# Nanobody mutants against Rhizobium SpoVG

The target was the septation protein SpoVG from an unclassified Rhizobium, possibly just one domain of it.

Target sequence: MKVIHIQRVPAQPGKAIRALACFDLEFSADVRMFGLKLMAAPDGRRIVYAPSANGGRRLATFSPELSATIADIANSELERAKNSHGSNPRL

Starting nanobody (VHH) sequence: QVQLQESGGGLVQAGGSLRLSCAASGNTSSIDYMGWYRQAPGKEREFVAGIFEGDTFYADSVKGRFTISRDNAKNTVYLQMNSLKPEDTAVYYCAAGEDPDEPSYWGQGTQVTVSS

Backbone model:
Amino acid sequence: MKVIHIQRVPAQPGKAIRALACFDLEFSADVRMFGLKLMAAPDGRRIVYAPSANGGRRLATFSPELSATIADIANSELERAKNSHGSNPRL
Amino acid sequence: QVQLQESGGGLVQAGGSLRLSCAASGNTSSIDYMGWYRQAPGKEREFVAGIFEGDTFYADSVKGRFTISRDNAKNTVYLQMNSLKPEDTAVYYCAAGEDPDEPSYWGQGTQVTVSS
């Protein structure tokens, strides 16, 4: 699995559970997923969830183990992008 | 279009337990997140516990004492509150939405009072 593209989400002060980034994922050679979100939980965990359709239906769900694995990959890529040429959506 | 109704609040002695319930009604098919928030007088509303797609999350101040759970068949979330402290005294609000960072629906709140 590898990140195709990642974009940092603007900070939302005061939220206990908050979005950190939106990203696209090559899950395997046969599967690409788009519009995934990386979230920070107040206990320090990172989770990943898929977008919802208009009307609120979640387009995919992940087991807790898979969500954690994808979150680690996305968080590592977010730190790499920040260090090399960090994106700021306000620029 | 979604209504949330809390119940189970009340007066309890320190060290005691309460179980809060929040029933969601209306068009609930898009509700992936449910959570509990609390507000003491003169303080900002704070996160207590949340459940999103089967994952549970807790504020540090309640971890190990409170347990959130959800009955998907009843569209109901529960907060089991054990080892209650006077500092837990607040109005407890249920919240729900599609995404955990932006709850769209809020209950009216239920008072929890913990006496020493």
């Amino acid at each position: 699995m590898k990140v195709i593209h990642i974009q940092r989400v603007p900070a939302q002060p005061g939220k206990a559970i908050r979005a950190l980034a939106c990203f696209d994922l090559e899950f395997s050679a046969d599967v690409r997923m788009f519009g995934l979100k990386l979230m920070a939980a107040p206990d320090g965990r990172r989770i990943v969830y898929a977008p919802s359709a208009n009307g609120g239906r979640r387009l995919a769900t992940f087991s807790p183990e898979l969500s954690a694995t994808i979150a680690d990959i996305a968080n590592s890529e977010l730190e790499r992008a920040k260090n090399s040429h960090g994106s700021n959506p306000r620029l | 279009q979604v209504q949330l109704q809390e119940s189970g609040g009340g007066l309890v002695q320190a060290g005691g337990s309460l179980r809060l319930s929040c029933a969601a009604s209306g068009n609930t098919s898009s509700i992936d997140y449910m959570g509990w928030y609390r507000q003491a007088p003169g303080k900002e509303r704070e996160f207590v516990a949340g459940i999103f797609e089967g994952d549970t999350f807790y504020a540090d101040s309640v971890k190990g004492r409170f347990t959130i759970s959800r009955d998907n068949a009843k569209n109901t979330v529960y907060l089991q509150m054990n080892s209650l402290k006077p500092e837990d005294t607040a109005v407890y609000y249920c919240a729900a939405g599609e995404d955990p960072d932006e709850p769209s629906y809020w209950g009216q709140g239920t008072q929890v009072t913990v006496s020493s």

The target's site combined strand residues, including Met39, Ala41, Arg45, Ile47 and Tyr49, with loops bearing Lys15, Ile17, Pro42, Gly56 and Arg58. All structures and binding effects here came from computation, not experiment. Numbering is sequential along each chain rather than by antibody convention, and every change was made in the nanobody.

## 1. F57M and D99V

In the starting design, the first lead, CDR2 Phe57 packed against the target's Ala41, Arg45 and Ile47, while CDR3 Asp99 lay against its Tyr49 and formed a salt bridge with its Arg58. With both changed, the modelled interaction got weaker. No reliable pose emerged. Valine cannot pair with arginine's charge, a plausible cost, though methionine may have contributed.

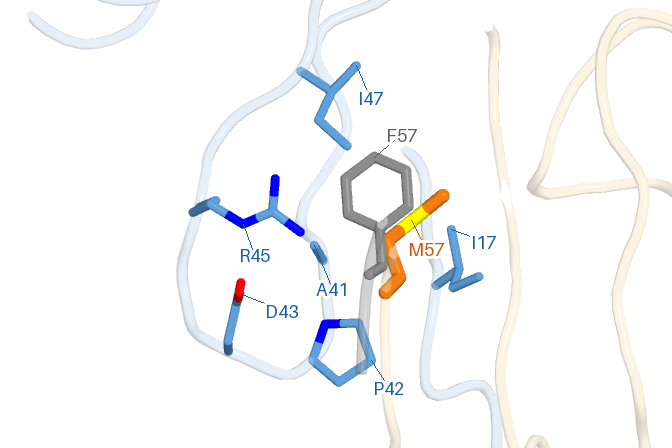
F57M near the target's Ala41, Arg45 and Ile47, with the old side chain gray, the new one orange and target residues blue. Each close-up shows one of several predicted models, with close polar atoms joined by dashes; some don't hold up in repeat predictions, and the text doesn't count them.

## 2. D55N

CDR2 Asp55 formed a salt bridge with the target's Arg45. Its amide counterpart was expected to give a stronger binder, and became the current lead. Asn55 gave up the bridge and packed against the target's Ile47, suggesting that a neutral group sat more comfortably beside this hydrophobic side chain.

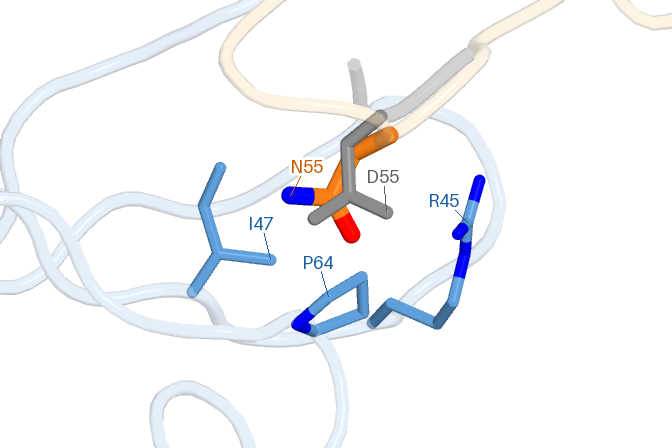
D55N with the target's Arg45 and Ile47.

## 3. D32W and D99W

CDR1 Asp32 and CDR3 Asp99 both paired with the target's Arg58, and Asp99 also touched its Tyr49. The double tryptophan mutant was far less likely to bind, by the model. It could not be placed confidently, perhaps because bulky rings had replaced two of the arginine's charge partners.

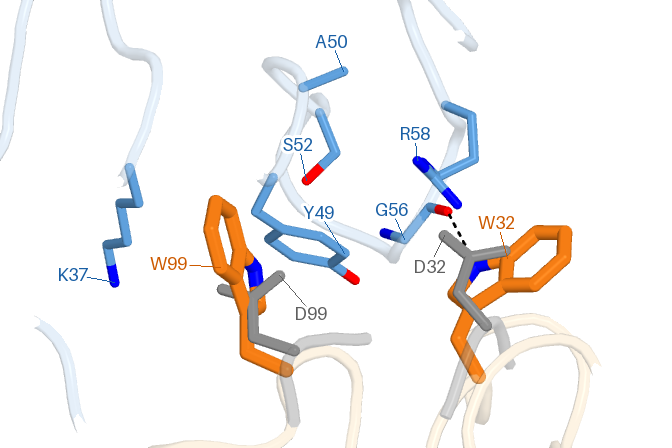
D32W and D99W near the target's Tyr49 and Arg58.

## 4. N55H and D99P

Asn55 rested on the target's Ile47, and Asp99 contacted its Tyr49 and Arg58. These changes made the modelled interaction much weaker, leaving no dependable pose. Proline removed a charge and would constrain the CDR3 backbone, but its effect could not be separated from that of histidine.

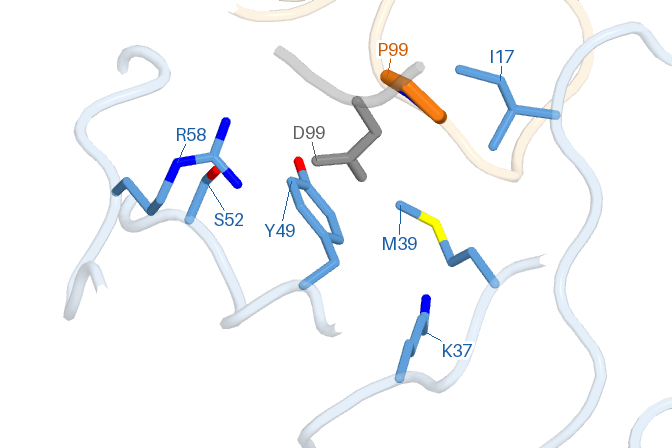
D99P near the target's Tyr49 and Arg58.

## 5. D32S and E53H

Asp32 and CDR2 Glu53 each formed a salt bridge with the target's Arg58, and Glu53 also packed on its Thr61. A much weaker binder was predicted. The binding geometry became uncertain, possibly because two negative charges around the arginine disappeared together.

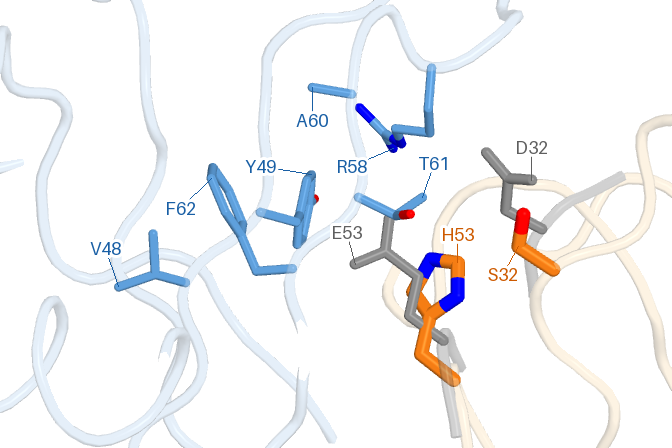
D32S and E53H near the target's Arg58 and Thr61.

## 6. Y58I and D101N

The nanobody's CDR2 Tyr58 only grazed the target's Pro42, whereas CDR3 Asp101 made a backbone hydrogen bond with its Lys15. By the model, binding became far less likely, and no convincing pose remained. A backbone bond could survive such a change, so the contacts offered no clear explanation.

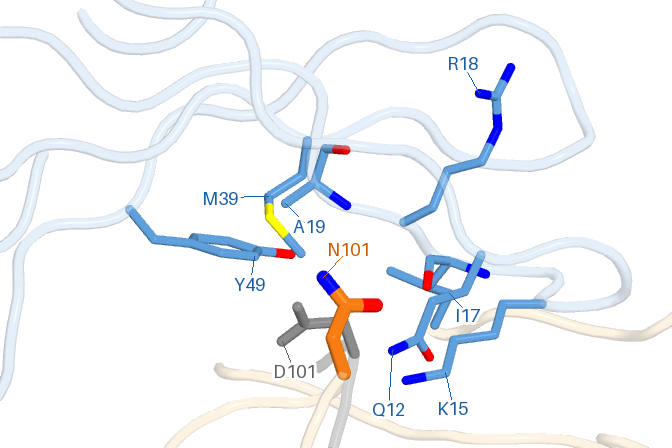
D101N near the target's Lys15, Ile17 and Met39.

## 7. D32N

This change was confined to Asp32, a salt-bridge partner of the target's Arg58. The modelled interaction weakened, and the current lead was retained. Asn32 merely brushed the target's Gly56 and Arg58. Since asparagine is nearly the size and shape of aspartate, the negative charge itself appeared to matter.

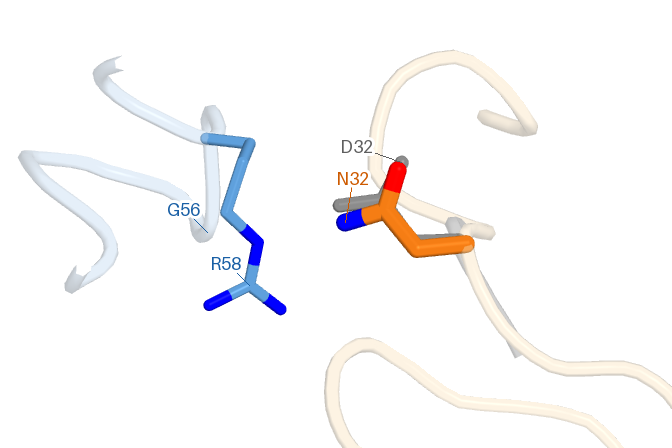
D32N with the target's Gly56 and Arg58.

## 8. D32S and P100R

Asp32 paired with the target's Arg58, while CDR3 Pro100 nestled against its Ile17, Met39 and Tyr49. The mutant was expected to be a far weaker binder and had no trustworthy pose. Besides losing the salt bridge, it brought a long, positive side chain to a hydrophobic patch on an already basic site, probably a poor match.

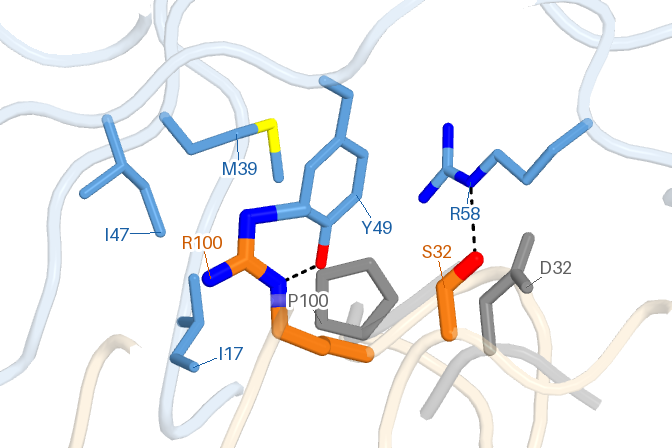
D32S and P100R near the target's Ile17, Met39, Tyr49 and Arg58.

## 9. E53F and P100M

Glu53 contacted the target's Arg58 and Thr61, and Pro100 its Ile17, Met39 and Tyr49. Predicted binding weakened sharply, with no pose established. Methionine is hydrophobic but lacks proline's compact, loop-stiffening ring, and phenylalanine may have been too bulky. Either could have been responsible.

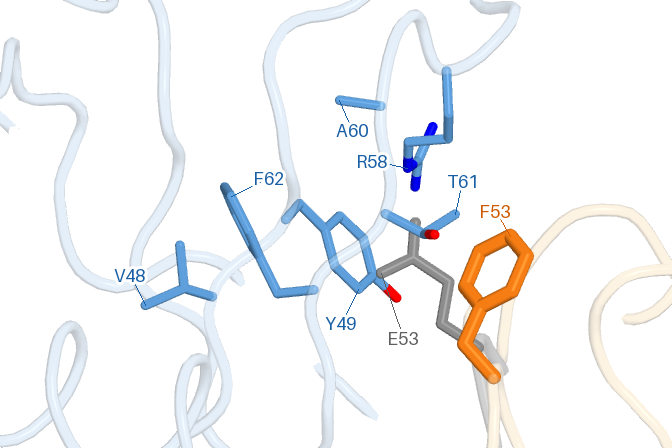
E53F near the target's Tyr49, Arg58 and Thr61.

## 10. F52L and D101N

CDR2 Phe52 packed against the target's Ile47 and Tyr49, and Asp101 had its backbone bond to the target's Lys15. The model rated this mutant much less likely to bind and gave no reliable placement. Leucine may have covered the strand less well than an aromatic ring, although D101N had also been present in mutant 6, which fared similarly.

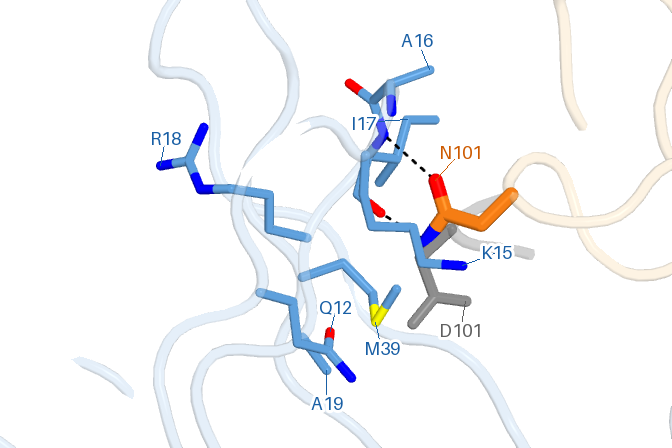
D101N near the target's Lys15, Ala16 and Ile17.

## 11. S30L and D32N

In CDR1, Ser30 touched the target's Gly56 and Asp32 paired with its Arg58. The pair of changes gave a weaker modelled interaction. Leu30 packed on the target's Gly55, while Asn32 only skimmed its Ser52, Gly56 and Arg58. The outcome resembled D32N alone, suggesting that leucine did little to offset the missing charge.

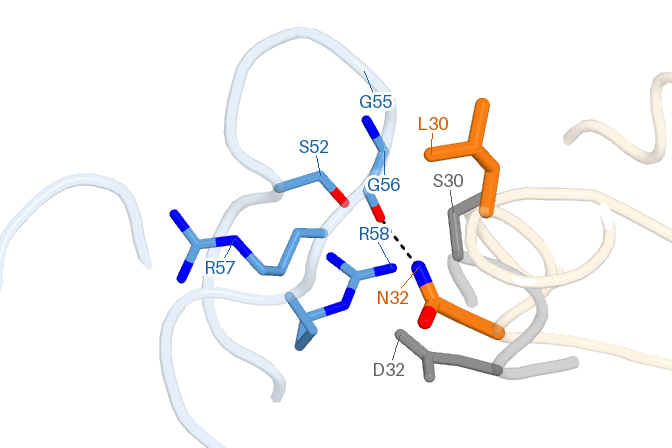
S30L and D32N with the target's Gly55, Gly56 and Arg58.

## 12. E53L and E98I

Glu53 formed a salt bridge with the target's Arg58 and touched its Thr61. CDR3 Glu98 packed on the target's Gly56 and made a backbone hydrogen bond with Arg58. The modelled interaction got stronger, and this mutant became the current lead, carrying Asn55 forward.

Leu53 made only glancing contact with the target's Tyr49 and Arg58, while Ile98 kept both of its predecessor's contacts. The nanobody's Ser30 gained a hydrogen bond to the target's Gly55 backbone, and its Pro100 left the target's Tyr49. With Asp32 and Asp99 still present, further acids around Arg58 may have been surplus, though neither change could be credited alone.

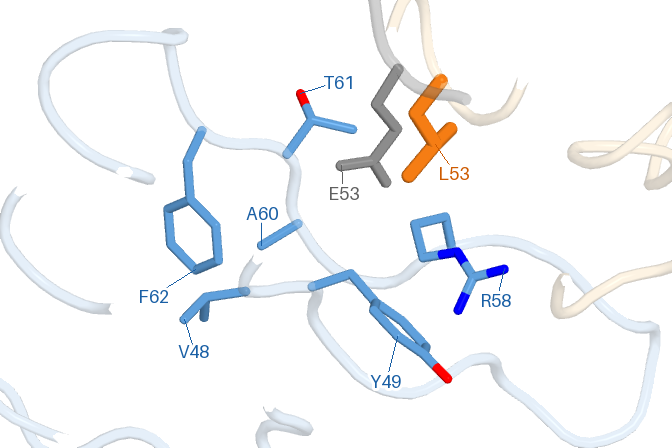
E53L near the target's Tyr49, Arg58 and Thr61.

## 13. F57L and I98P

Phe57 lay against the target's Ala41, Arg45 and Ile47, and Ile98 contacted its Gly56 and, through the backbone, Arg58. This mutant was more likely to bind, by the model, so both changes entered the current lead.

Leu57 packed on the target's Ile17 and Ala41, and Pro98 preserved the contacts of Ile98. The nanobody's framework Lys63 gained a salt bridge with the target's Asp43, while Asp99 stopped packing on the target's Tyr49. Leucine may have fitted the hydrophobic patch better, or proline may have steadied CDR3.

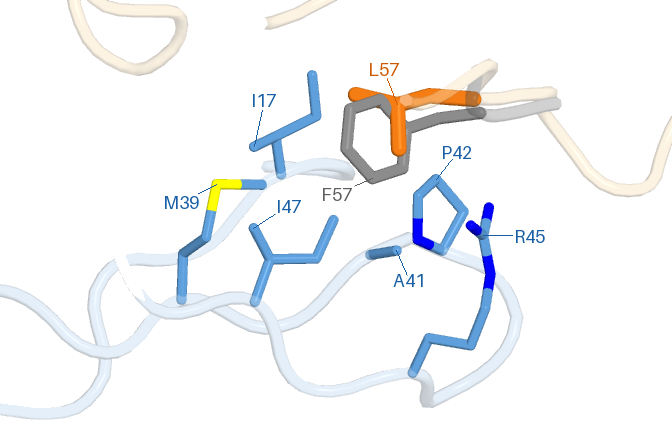
F57L with the target's Ile17, Ala41, Arg45 and Ile47.

## 14. L53Q and N55V

Leu53 lightly touched the target's Tyr49 and Arg58, and Asn55 packed on its Ile47. The result was expected to be a much weaker binder, without a credible pose. The contacts did not explain this, although valine's branching might have strained a CDR2 turn that asparagine accommodated.

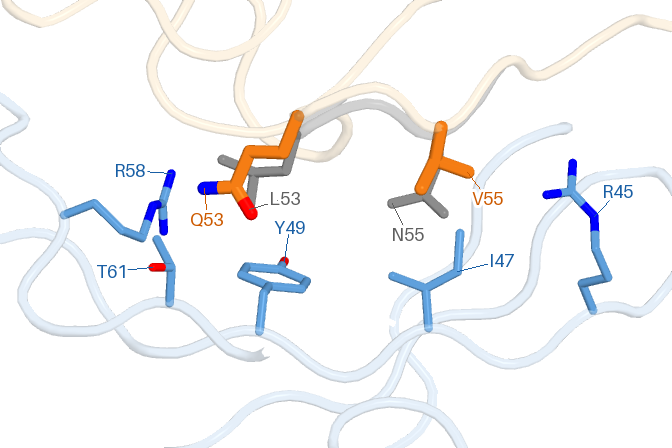
L53Q and N55V, laid onto the earlier design's pose, near the target's Ile47, Tyr49 and Arg58.

## 15. F52I and P98N

Phe52 now packed against the target's Met39, Tyr49 and Arg58, while Pro98 contacted its Gly56 and Arg58. The modelled interaction became far weaker, and the pose shifted.

Ile52 reached only Tyr49, whereas Asn98 kept proline's contacts. The nanobody's Ser30 lost the target's Gly55 and Gly56, and its framework Phe47 lost Ile17. New contacts, from Leu53 to the target's Tyr49 and from Asp101 to its Lys15 and Ala16, apparently did not compensate. Reduced packing at position 52 was a plausible cause, as was a looser CDR3.

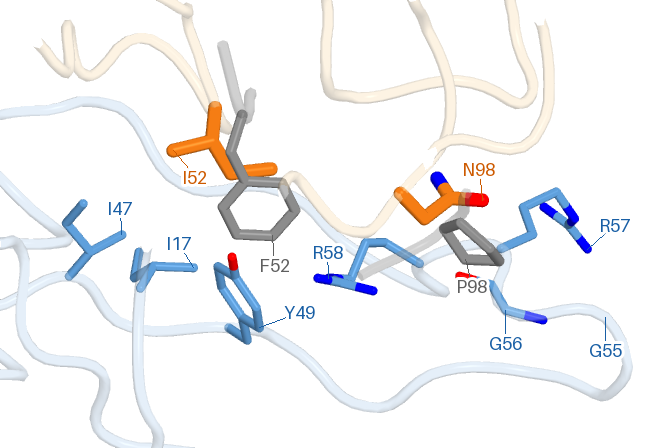
F52I and P98N with the target's Tyr49, Gly56 and Arg58.

## 16. F52L and D99Y

Phe52 touched the target's Met39, Tyr49 and Arg58, and Asp99 formed a salt bridge with that arginine. Binding was far less likely in the model, and no pose was well supported. Two of the arginine's partners had changed at once, and tyrosine presumably could not stand in for the lost charge.

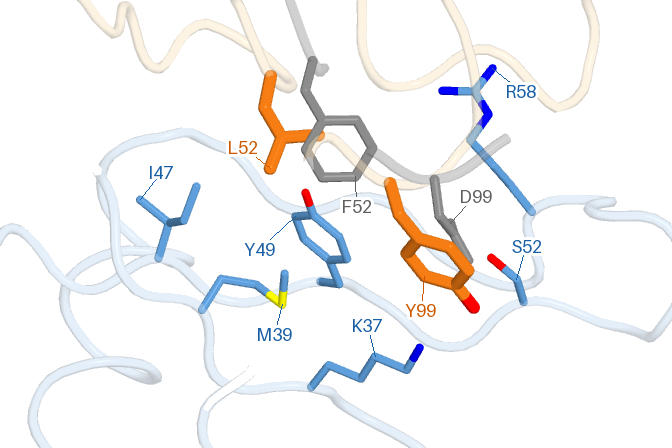
F52L and D99Y near the target's Met39, Tyr49 and Arg58.

## 17. S30G

Ser30 hydrogen-bonded to the target's Gly55 backbone and packed on its Gly56. Removing the side chain left the modelled interaction essentially unchanged, and the current lead was kept. Gly30 scarcely reached Gly56, so the serine's contacts seemed to contribute little.

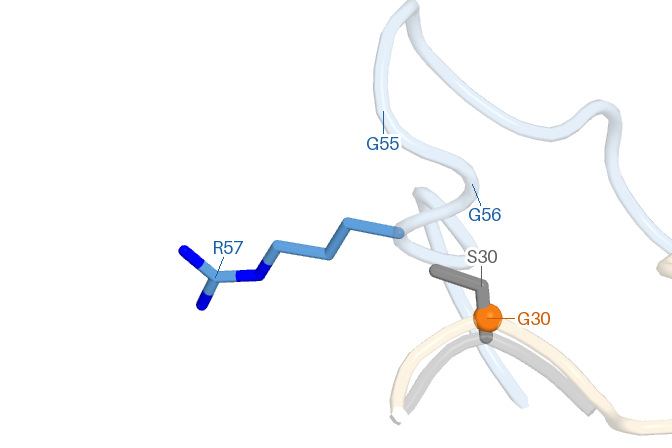
S30G with the target's Gly55 and Gly56.

## 18. S30E and D32T

Ser30 contacted the target's Gly55 and Gly56, and Asp32 paired with its Arg58. A far weaker binder was expected from these changes. Glu30 still packed on Gly56 but lost the hydrogen bond, and Thr32 offered Arg58 a hydrogen bond in place of the salt bridge. A neutral partner again seemed insufficient, and an acid at position 30 did not make up for it.

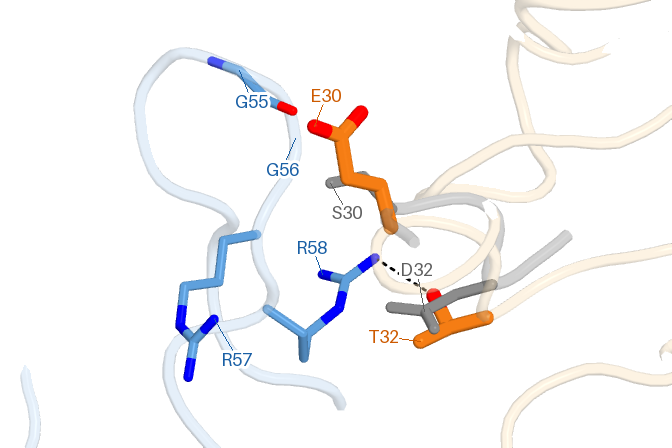
S30E and D32T with the target's Gly55, Gly56 and Arg58.

## The final design and what the predictions favored

Mutant 13 was the best overall, differing from the start by E53L, D55N, F57L and E98P. It was expected to be a far stronger binder than the starting design, although its interface was predicted with only moderate confidence.

Final nanobody sequence: QVQLQESGGGLVQAGGSLRLSCAASGNTSSIDYMGWYRQAPGKEREFVAGIFLGNTLYADSVKGRFTISRDNAKNTVYLQMNSLKPEDTAVYYCAAGPDPDEPSYWGQGTQVTVSS

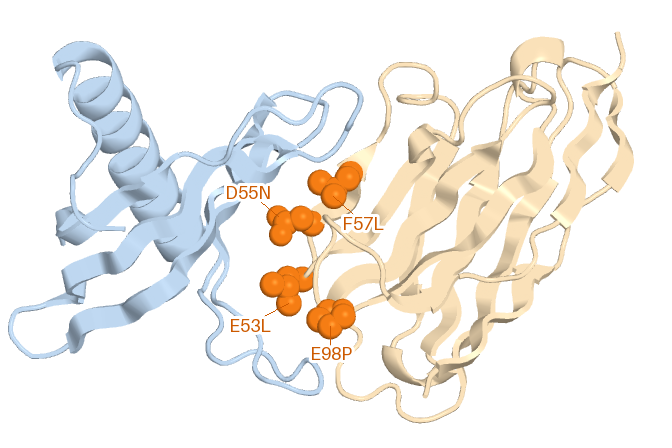
The final complex, with the target pale blue, the nanobody pale orange and side chains differing from the start as orange spheres.

The predictions favored acids at nanobody positions 32 and 99, both paired with the target's Arg58. Every mutant lacking either was a weaker predicted binder, though only Asp32 was tested alone. Other acids were dispensable: neutral Asn55 was preferred beside the target's Ile47, and the best design had Leu53 and Pro98, the latter retaining a backbone bond to Arg58.

On the target's hydrophobic surface, the favored arrangement placed aromatic Phe52 against Met39 and Tyr49, compact Pro100 against Ile17 and Met39, Leu57 against Ile17 and Ala41, and framework Phe47 against Ala16, Ile17 and Pro42. At the edges, the nanobody's Thr56 and Asp101 made backbone bonds with the target's Arg45 and Lys15, and its Lys63 paired with Asp43. Position 30 tolerated glycine.

Overall, the predictions argued against neutralizing Asp32 or Asp99 and, on the less certain evidence of paired changes, against swapping Phe52 for an aliphatic residue, replacing Pro100 with a long side chain, or removing the charge of Asp101.